Edits to an antibody Fv modeled against an ArsR family regulator

The target was an ArsR family transcriptional regulator from Spirochaetaceae, possibly a single domain of the full protein. The site comprised helical residues (Ile31 to Thr34, Asp41, Leu44, Gln45, Asp82, Cys83 and Glu86), strand residues (Thr67 to Arg69, Glu71, Tyr76, Ser78 and Leu79) and loop residues (Gly35 to His37 and Gly80).

Target sequence: MERSDLLRAEVRAGVLKAMAHPTRIYIVDLIHRTGQHCVQDLSLQVGVDASTISRHLSLLKHAGILTDRKEGTTVYYSLGCDCIGEFMTGLEKVVLAKQARENRLLESLLDRG

Starting Fv: VH: QVQLVQSGAELKKPGSSVKVSCKASGYTFTDYTMNWVKQAPGQGLEWIGRIIPDNGLTHYNQDFKDKATLTVDKSTNTAYMELSSLRSEDTAVYYCARIQSSYLYDWGQGTLVTVSS VL: DIQMTQSPSTLSASVGDRVTITCKASENIEKKLSWYQQKPGKAPKLLIYGASRLQTGVPSRFSGSGSGTDFTLTISSLQPDDFATYYCGQGFVVPGTFGQGTKVEVK

Structure prediction before any mutation:
Amino acid sequence: MERSDLLRAEVRAGVLKAMAHPTRIYIVDLIHRTGQHCVQDLSLQVGVDASTISRHLSLLKHAGILTDRKEGTTVYYSLGCDCIGEFMTGLEKVVLAKQARENRLLESLLDRG
Amino acid sequence: QVQLVQSGAELKKPGSSVKVSCKASGYTFTDYTMNWVKQAPGQGLEWIGRIIPDNGLTHYNQDFKDKATLTVDKSTNTAYMELSSLRSEDTAVYYCARIQSSYLYDWGQGTLVTVSS
Amino acid sequence: DIQMTQSPSTLSASVGDRVTITCKASENIEKKLSWYQQKPGKAPKLLIYGASRLQTGVPSRFSGSGSGTDFTLTISSLQPDDFATYYCGQGFVVPGTFGQGTKVEVK
């Protein structure tokens, strides 16, 4: 593996690590489905205190997954690019394919008794 | 197959109120934000506000804060907008629209509200 | 609030013409720009999202470009179905806002 290939892989892994948390995945999906939100909106909707939400948002923003914009005294968060929505769709397909294989295996074992 | 079906046209007198409905089908109603948009005759589009059906959280355009009230009925998958203290400048077509990300993907057919003495 | 200014307000064109409509945001909205088409008596219809992405079912003669504050909608070869009013909109911040519209009419 060339050094440039490894560096590219490390950059990609960094972005994926920023998403690798149930709360952060939920936040990204929520923003994708319902639009931009401030910390207070997300705290209410996710059911987690504002300081914890703010830490998660900072990680997602730093990785480029979310972007923010201040309007008056309120900061709103939205998807860093529209491609994030497509990524979330692809991830769901992987989860569903895995479940389909597991269901077929279970059915095969039950048929053999 | 997303459909937003709005209630019929309304003719109202100044000072009265009106409640416009928007019945959603073809998707999970509580998963997406519902928006309302005003279009006065011969005019452009003006955002009124939004409501998140899952918890009732609302955000209003400042210009409509004392005019419009947004609610939902999760049991019937229906969003409502009530306009109070109607005046002639409230005459418009009102749309409900479903957002995804930053964009209004699906629109109702519109409800004409006419305010005349 | 972010103001959206469209140009021109009205555009006379013939079938086959290349049509260009511009939209300027008062502040940087990145690529959080949408274009809508509205025909008389009908609801608006989403054409372009994310400044340049075509919505499903929209003909390839429509294209969008731009980032930041300056955005363009182009119809490469105008068809009879394309005579309508076009609006740009932003949903980057609350409140969401729209341009005043551009009416494309028969020359």

All structures and effects on binding were computed, and none was tested by experiment. Antibody residues carry the prefix H: or L: for the heavy or light chain and are numbered sequentially along each. Residues without a prefix belong to the target. Each candidate was made from, and compared with, the best design so far.

The first candidate combined H:T33I + H:Q100W + L:Y49F. H:Thr33 in CDR-H1 lay against Thr34 and hydrogen-bonded to its backbone, H:Gln100 in CDR-H3 rested on His32, and framework residue L:Tyr49 had no consistent target contact. The combination was predicted to impair binding severely, and no reliable pose emerged. Loss of the threonine hydroxyl or crowding by tryptophan may have contributed, but the edits could not be separated.

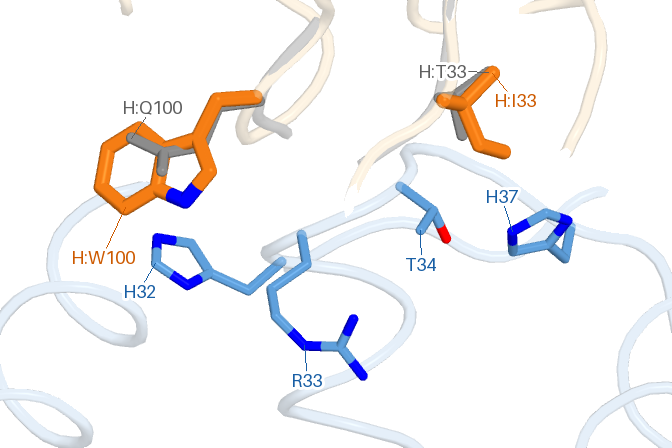
H:Q100W and H:T33I are overlaid on the earlier pose near His32, Arg33, Thr34 and His37, with old side chains gray, new ones orange and target residues blue. The close-ups each come from a single predicted structure, whose polar contacts are dashed; the text goes by what most predictions agree on, which may be fewer bonds.

In H:I52G + H:Q100L + L:E30N, the residues replaced had contacted His37 from CDR-H2, His32 from CDR-H3 and Thr67 from CDR-L1, respectively, the last through a hydrogen bond. By the model, this candidate was far less likely to bind, and its placement was uncertain. Glycine removed a nonpolar side chain and asparagine shortened a polar one, though no single edit could be blamed.

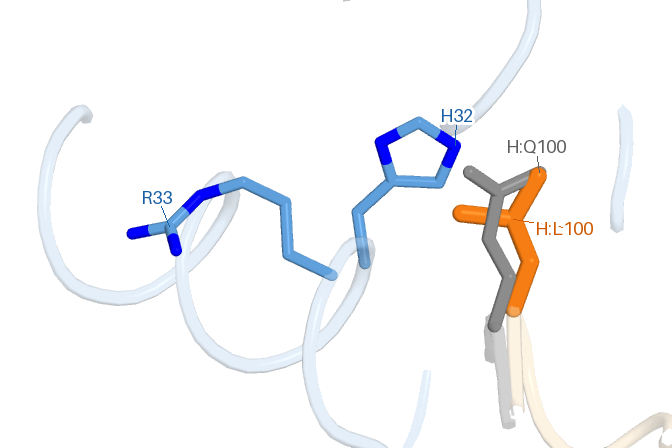
H:Q100L is shown with His32 and Arg33.

H:I99L + L:G50L + L:R53I altered a CDR-H3 residue touching Thr34 and two CDR-L2 residues beside Asp82. L:Gly50 only grazed that aspartate, while L:Arg53 lay against it and formed a salt bridge with Glu86. The edits were predicted to destabilize the complex greatly, leaving no dependable pose. Nonpolar side chains would plausibly suit this acidic patch poorly, although H:I99L may also have mattered.

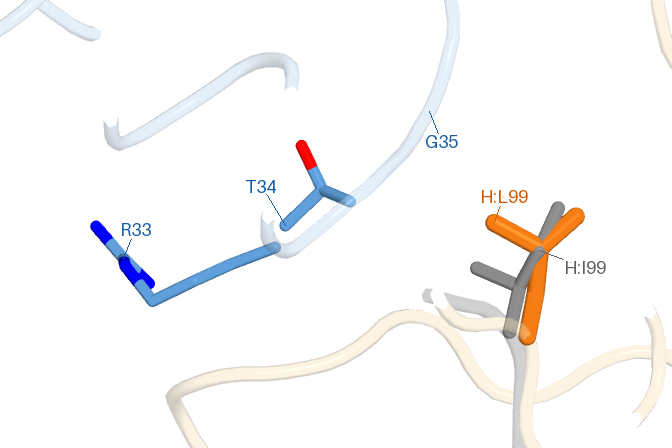
H:I99L is shown with Arg33, Thr34 and Gly35.

H:T33S removed a methyl group from the residue hydrogen-bonded to the Thr34 backbone. Predicted binding was essentially unchanged, and the starting design was retained. Serine kept both the bond and the contact with Thr34, suggesting that the hydroxyl sufficed. Nearby, H:Arg50 traded its Asp41 salt bridge for a bond to the Thr34 backbone, and CDR-H2 lost contacts with His37 and Leu44.

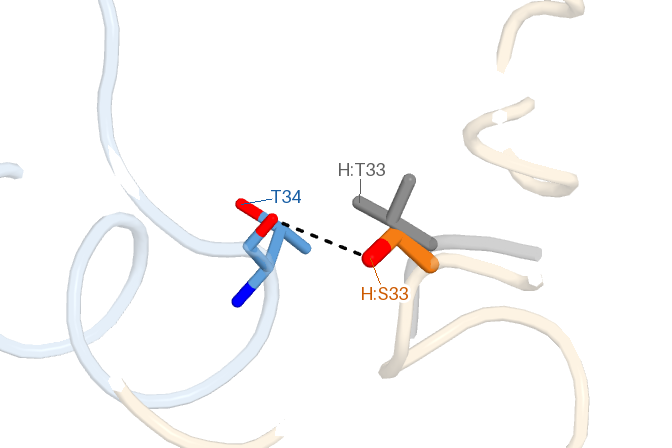
H:T33S is shown with Thr34.

H:S101H replaced the CDR-H3 serine whose backbone hydrogen-bonded to that of His32. Binding was predicted to be much weaker, and the antibody could not be placed with certainty. A ring may have been too bulky where the two main chains approached so closely.

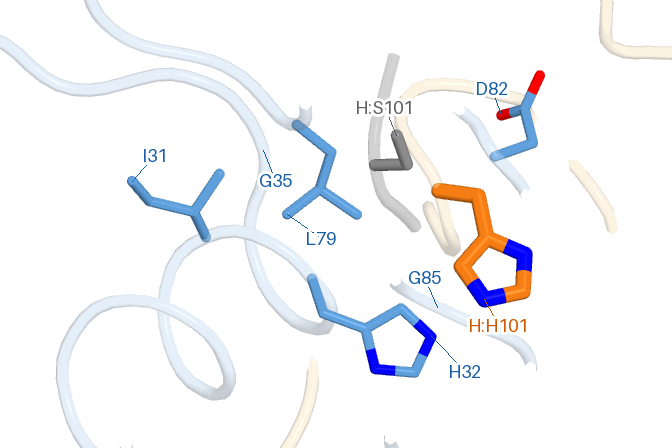
H:S101H is shown with Ile31, His32, Gly35, Leu79, Asp82 and Gly85.

H:N55K + H:S102N + H:Y105E changed a CDR-H2 residue that brushed Gln45 and two CDR-H3 residues without regular target contacts. This candidate was predicted to improve binding and became the best design so far. H:Lys55 lay along Leu44 and Gln45, H:Asn102 hydrogen-bonded to Ser78, and H:Glu105 still had no lasting contact. Elsewhere, H:Arg50 gained a bond to Gln36, H:Asp31 settled against Arg33, and L:Tyr49 met Asp82. The longer side chains at H:55 and H:102 probably reached unused surface, but the credit belonged to the set.

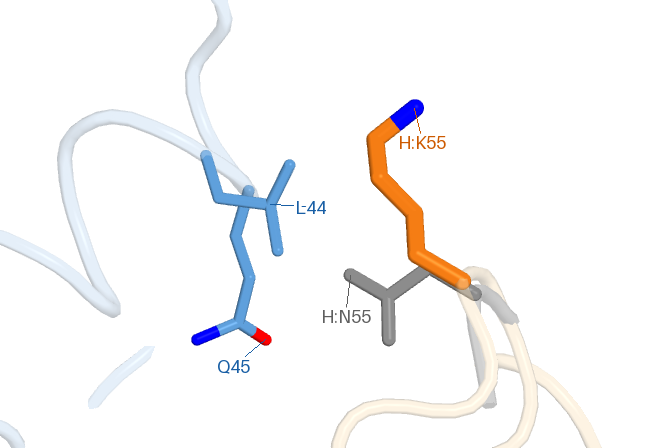
H:N55K is shown with Leu44 and Gln45.

H:S101L returned to the serine that shared a backbone bond with His32. The model made this candidate far less likely to bind. Leucine held no persistent target contact, H:Gln100 left His32, and H:Arg50 lost a bond to Gln36 and its Asp41 salt bridge. As with histidine, a large side chain seemed incompatible with the close approach of the loop.

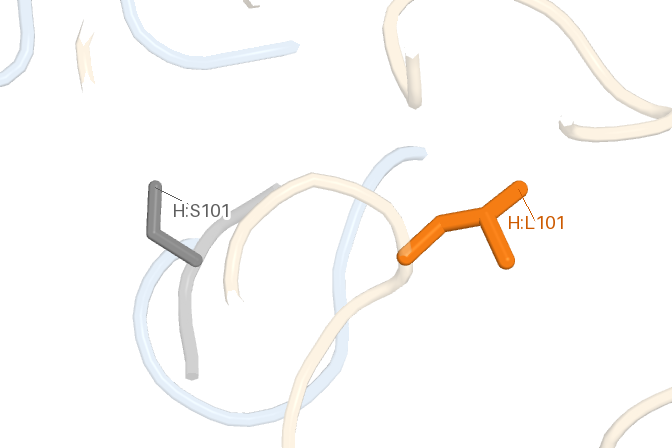
H:S101L is shown with the earlier binder overlaid on the new pose and no target residue near enough to be drawn.

H:R50Y replaced the CDR-H2 arginine that bonded to the backbone and side chain of Gln36 and paired with Asp41. The edit was predicted to diminish binding. Tyrosine made no stable contact, and the bonds from H:Asn102 to Ser78 and from L:Asp1 to Glu71 disappeared, although the L:Phe92 backbone gained one to Gln36. A rigid, neutral ring probably could not reproduce the reach and multiple hydrogen-bond donors of arginine.

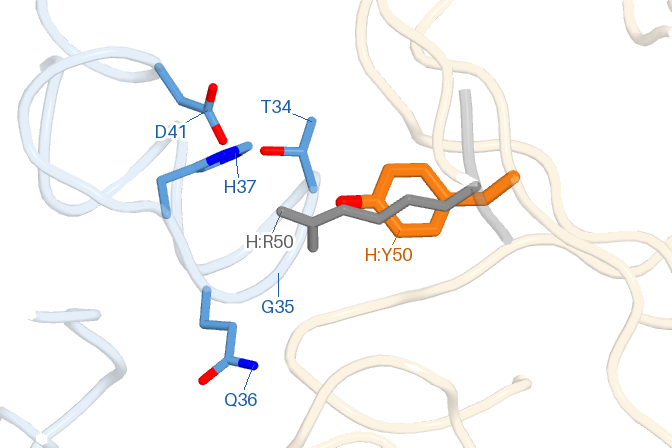
H:R50Y is shown with Thr34, Gly35, Gln36, His37 and Asp41.

H:D31E + H:S101G lengthened the CDR-H1 aspartate that formed a salt bridge with Arg33 and trimmed the serine beside His32. The pair was predicted to bind much more weakly. Both backbone hydrogen bonds survived, but glutamate did not form the salt bridge. Despite new bonds elsewhere, H:Arg50 lost its links to the Gln36 side chain and Asp41, and H:Asn102 released Ser78. Poorer charge pairing, a more flexible CDR-H3, or both could have been responsible.

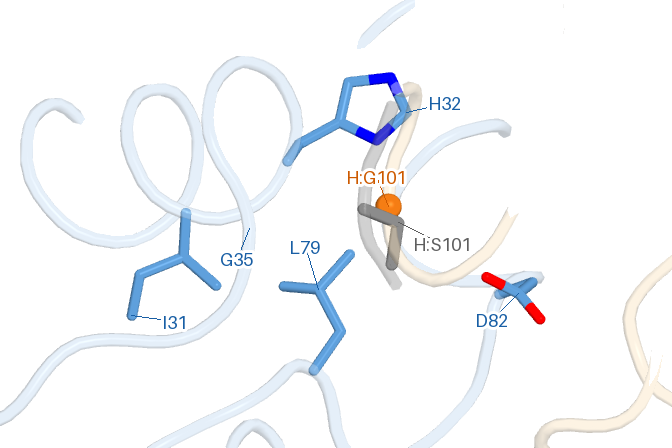
H:S101G is shown with Ile31, His32, Gly35, Leu79 and Asp82.

H:I99Q put an amide in place of the isoleucine resting on Thr34. It was predicted to stabilize the complex and was carried forward. Glutamine only skimmed Arg33, Thr34 and Gly35, and the salt bridge from H:Arg50 to Asp41 was lost, so the contacts did not explain the gain. A polar side chain may simply have suited this polar stretch better.

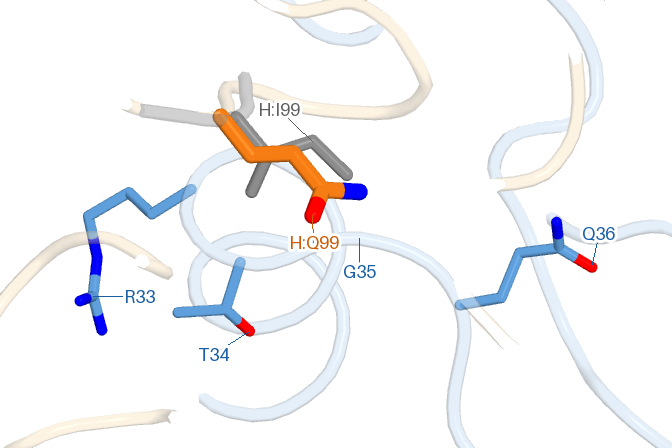
H:I99Q is shown with Arg33, Thr34, Gly35 and Gln36.

H:Y32G + L:G50H removed the CDR-H1 ring lying on Arg33 and added a ring where glycine had grazed Asp82. The prediction was for weaker binding. L:His50 did contact Asp82, but H:Gly32 scarcely reached Arg33 and Thr34, and H:Asp31 lost its backbone bond to Arg33. Loss of aromatic support for the arginine was a plausible cause, although neither edit was examined alone.

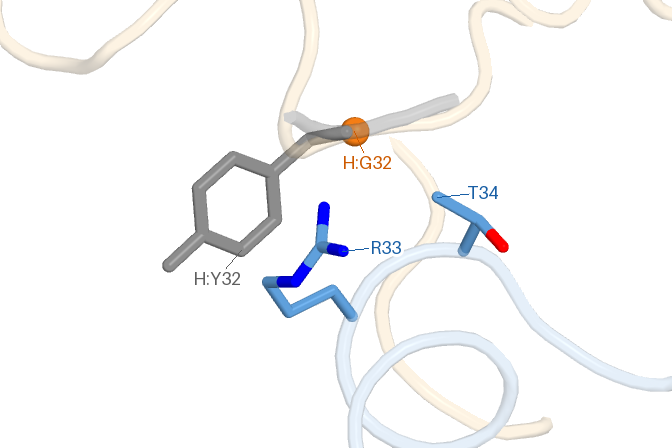
H:Y32G is shown with Arg33 and Thr34.

H:Q100E placed a charge on the glutamine, which by then hydrogen-bonded to His32. This edit was predicted to destabilize the complex. Glutamate kept the bond, so the contacts offered no explanation. The cost of partly burying a carboxylate was one possibility.

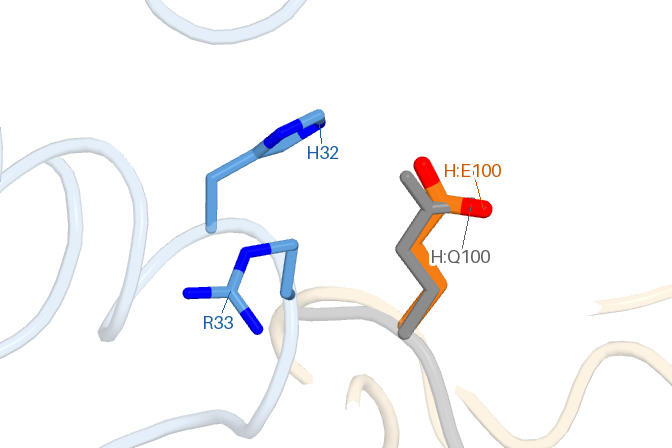
H:Q100E is shown with His32 and Arg33.

L:K32D reversed the charge of the CDR-L1 lysine that hydrogen-bonded to the Leu79 backbone. A large loss of binding was predicted. Aspartate lacked that bond and sat near Asp82, while H:Asn102 gained a bond to the Gln36 backbone. Repulsion between the carboxylates probably compounded the loss of a donor.

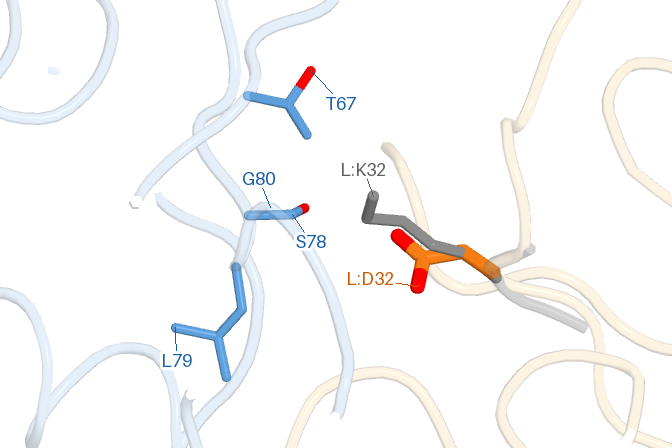
L:K32D is shown with Thr67, Ser78, Leu79 and Gly80.

H:Q100L + L:V93S replaced the glutamine bonded to His32 and a CDR-L3 valine then touching Tyr76. The candidate was predicted to bind more tightly and became the best design so far. H:Leu100 rested on His32, and the L:Ser93 backbone bonded to Gln36. L:Ile2 met Arg69, the L:Val94 backbone bonded to Glu71, and L:Glu27 was no longer near that like charge. The smaller serine may have let the light chain settle more favorably, though neither edit was isolated. H:Q100L had also been in the second candidate, so its effect depended on context or was outweighed there by the accompanying edits.

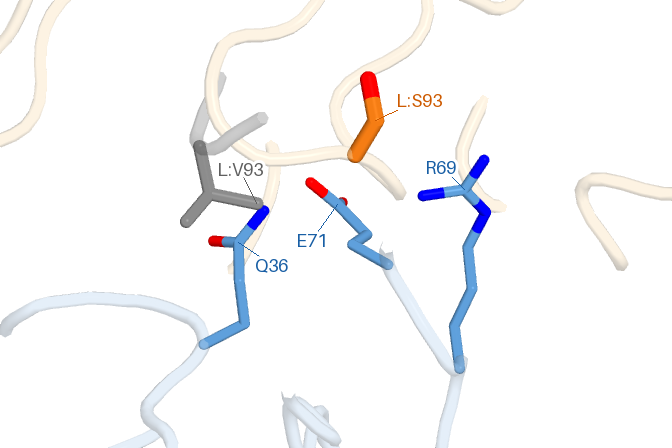
L:V93S is shown with Gln36, Arg69 and Glu71, the earlier binder overlaid on the new pose.

H:N102R enlarged the asparagine hydrogen-bonded to Ser78. It was predicted to impair binding and was not kept. Arginine preserved that bond and L:Lys32 gained one to the Gly80 backbone, but H:Arg50 and H:Gln99 each lost a bond to Gln36, and H:Asp31 lay less closely on Arg33. The long side chain probably disturbed the arrangement around Gln36.

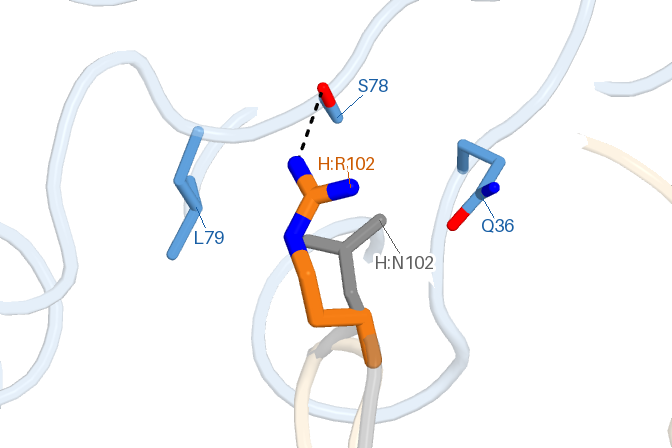
H:N102R is shown with Gln36, Ser78 and Leu79.

The best design overall carried H:N55K + H:I99Q + H:Q100L + H:S102N + H:Y105E + L:V93S. It was predicted to bind far more tightly than the starting Fv, with a confidently modeled interface.

Final Fv: VH: QVQLVQSGAELKKPGSSVKVSCKASGYTFTDYTMNWVKQAPGQGLEWIGRIIPDKGLTHYNQDFKDKATLTVDKSTNTAYMELSSLRSEDTAVYYCARQLSNYLEDWGQGTLVTVSS VL: DIQMTQSPSTLSASVGDRVTITCKASENIEKKLSWYQQKPGKAPKLLIYGASRLQTGVPSRFSGSGSGTDFTLTISSLQPDDFATYYCGQGFSVPGTFGQGTKVEVK

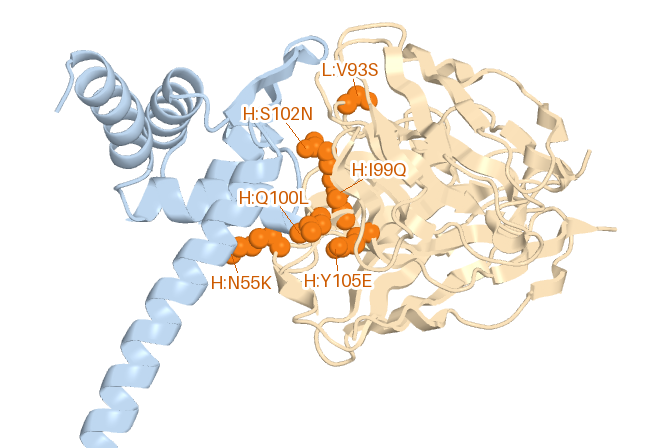
The final complex is shown with the target pale blue, the binder pale orange and side chains that differ from the start as orange spheres.

Overall, the predictions favored a binder that surrounded Gln36 with hydrogen bonds, from H:Arg50, H:Gln99 and the CDR-L3 backbone. Along His32 to Thr34, they favored aspartate at H:31 and an aromatic ring at H:32 against Arg33, a small hydroxyl side chain at H:33, and leucine at H:100 beside serine at H:101. Asparagine at H:102 suited Ser78, while lysine at L:32 and arginine at L:53 suited the Leu79 backbone and the acidic Asp82 and Glu86. Lysine at H:55 and serine at L:93 also belonged to favored combinations, though, like the preferences at H:31, H:32 and L:53, they were never assessed singly. The predictions disfavored bulk at H:101, acidic residues at H:100 and L:32, tyrosine at H:50 and arginine at H:102, whereas the salt bridge to Asp41 appeared dispensable.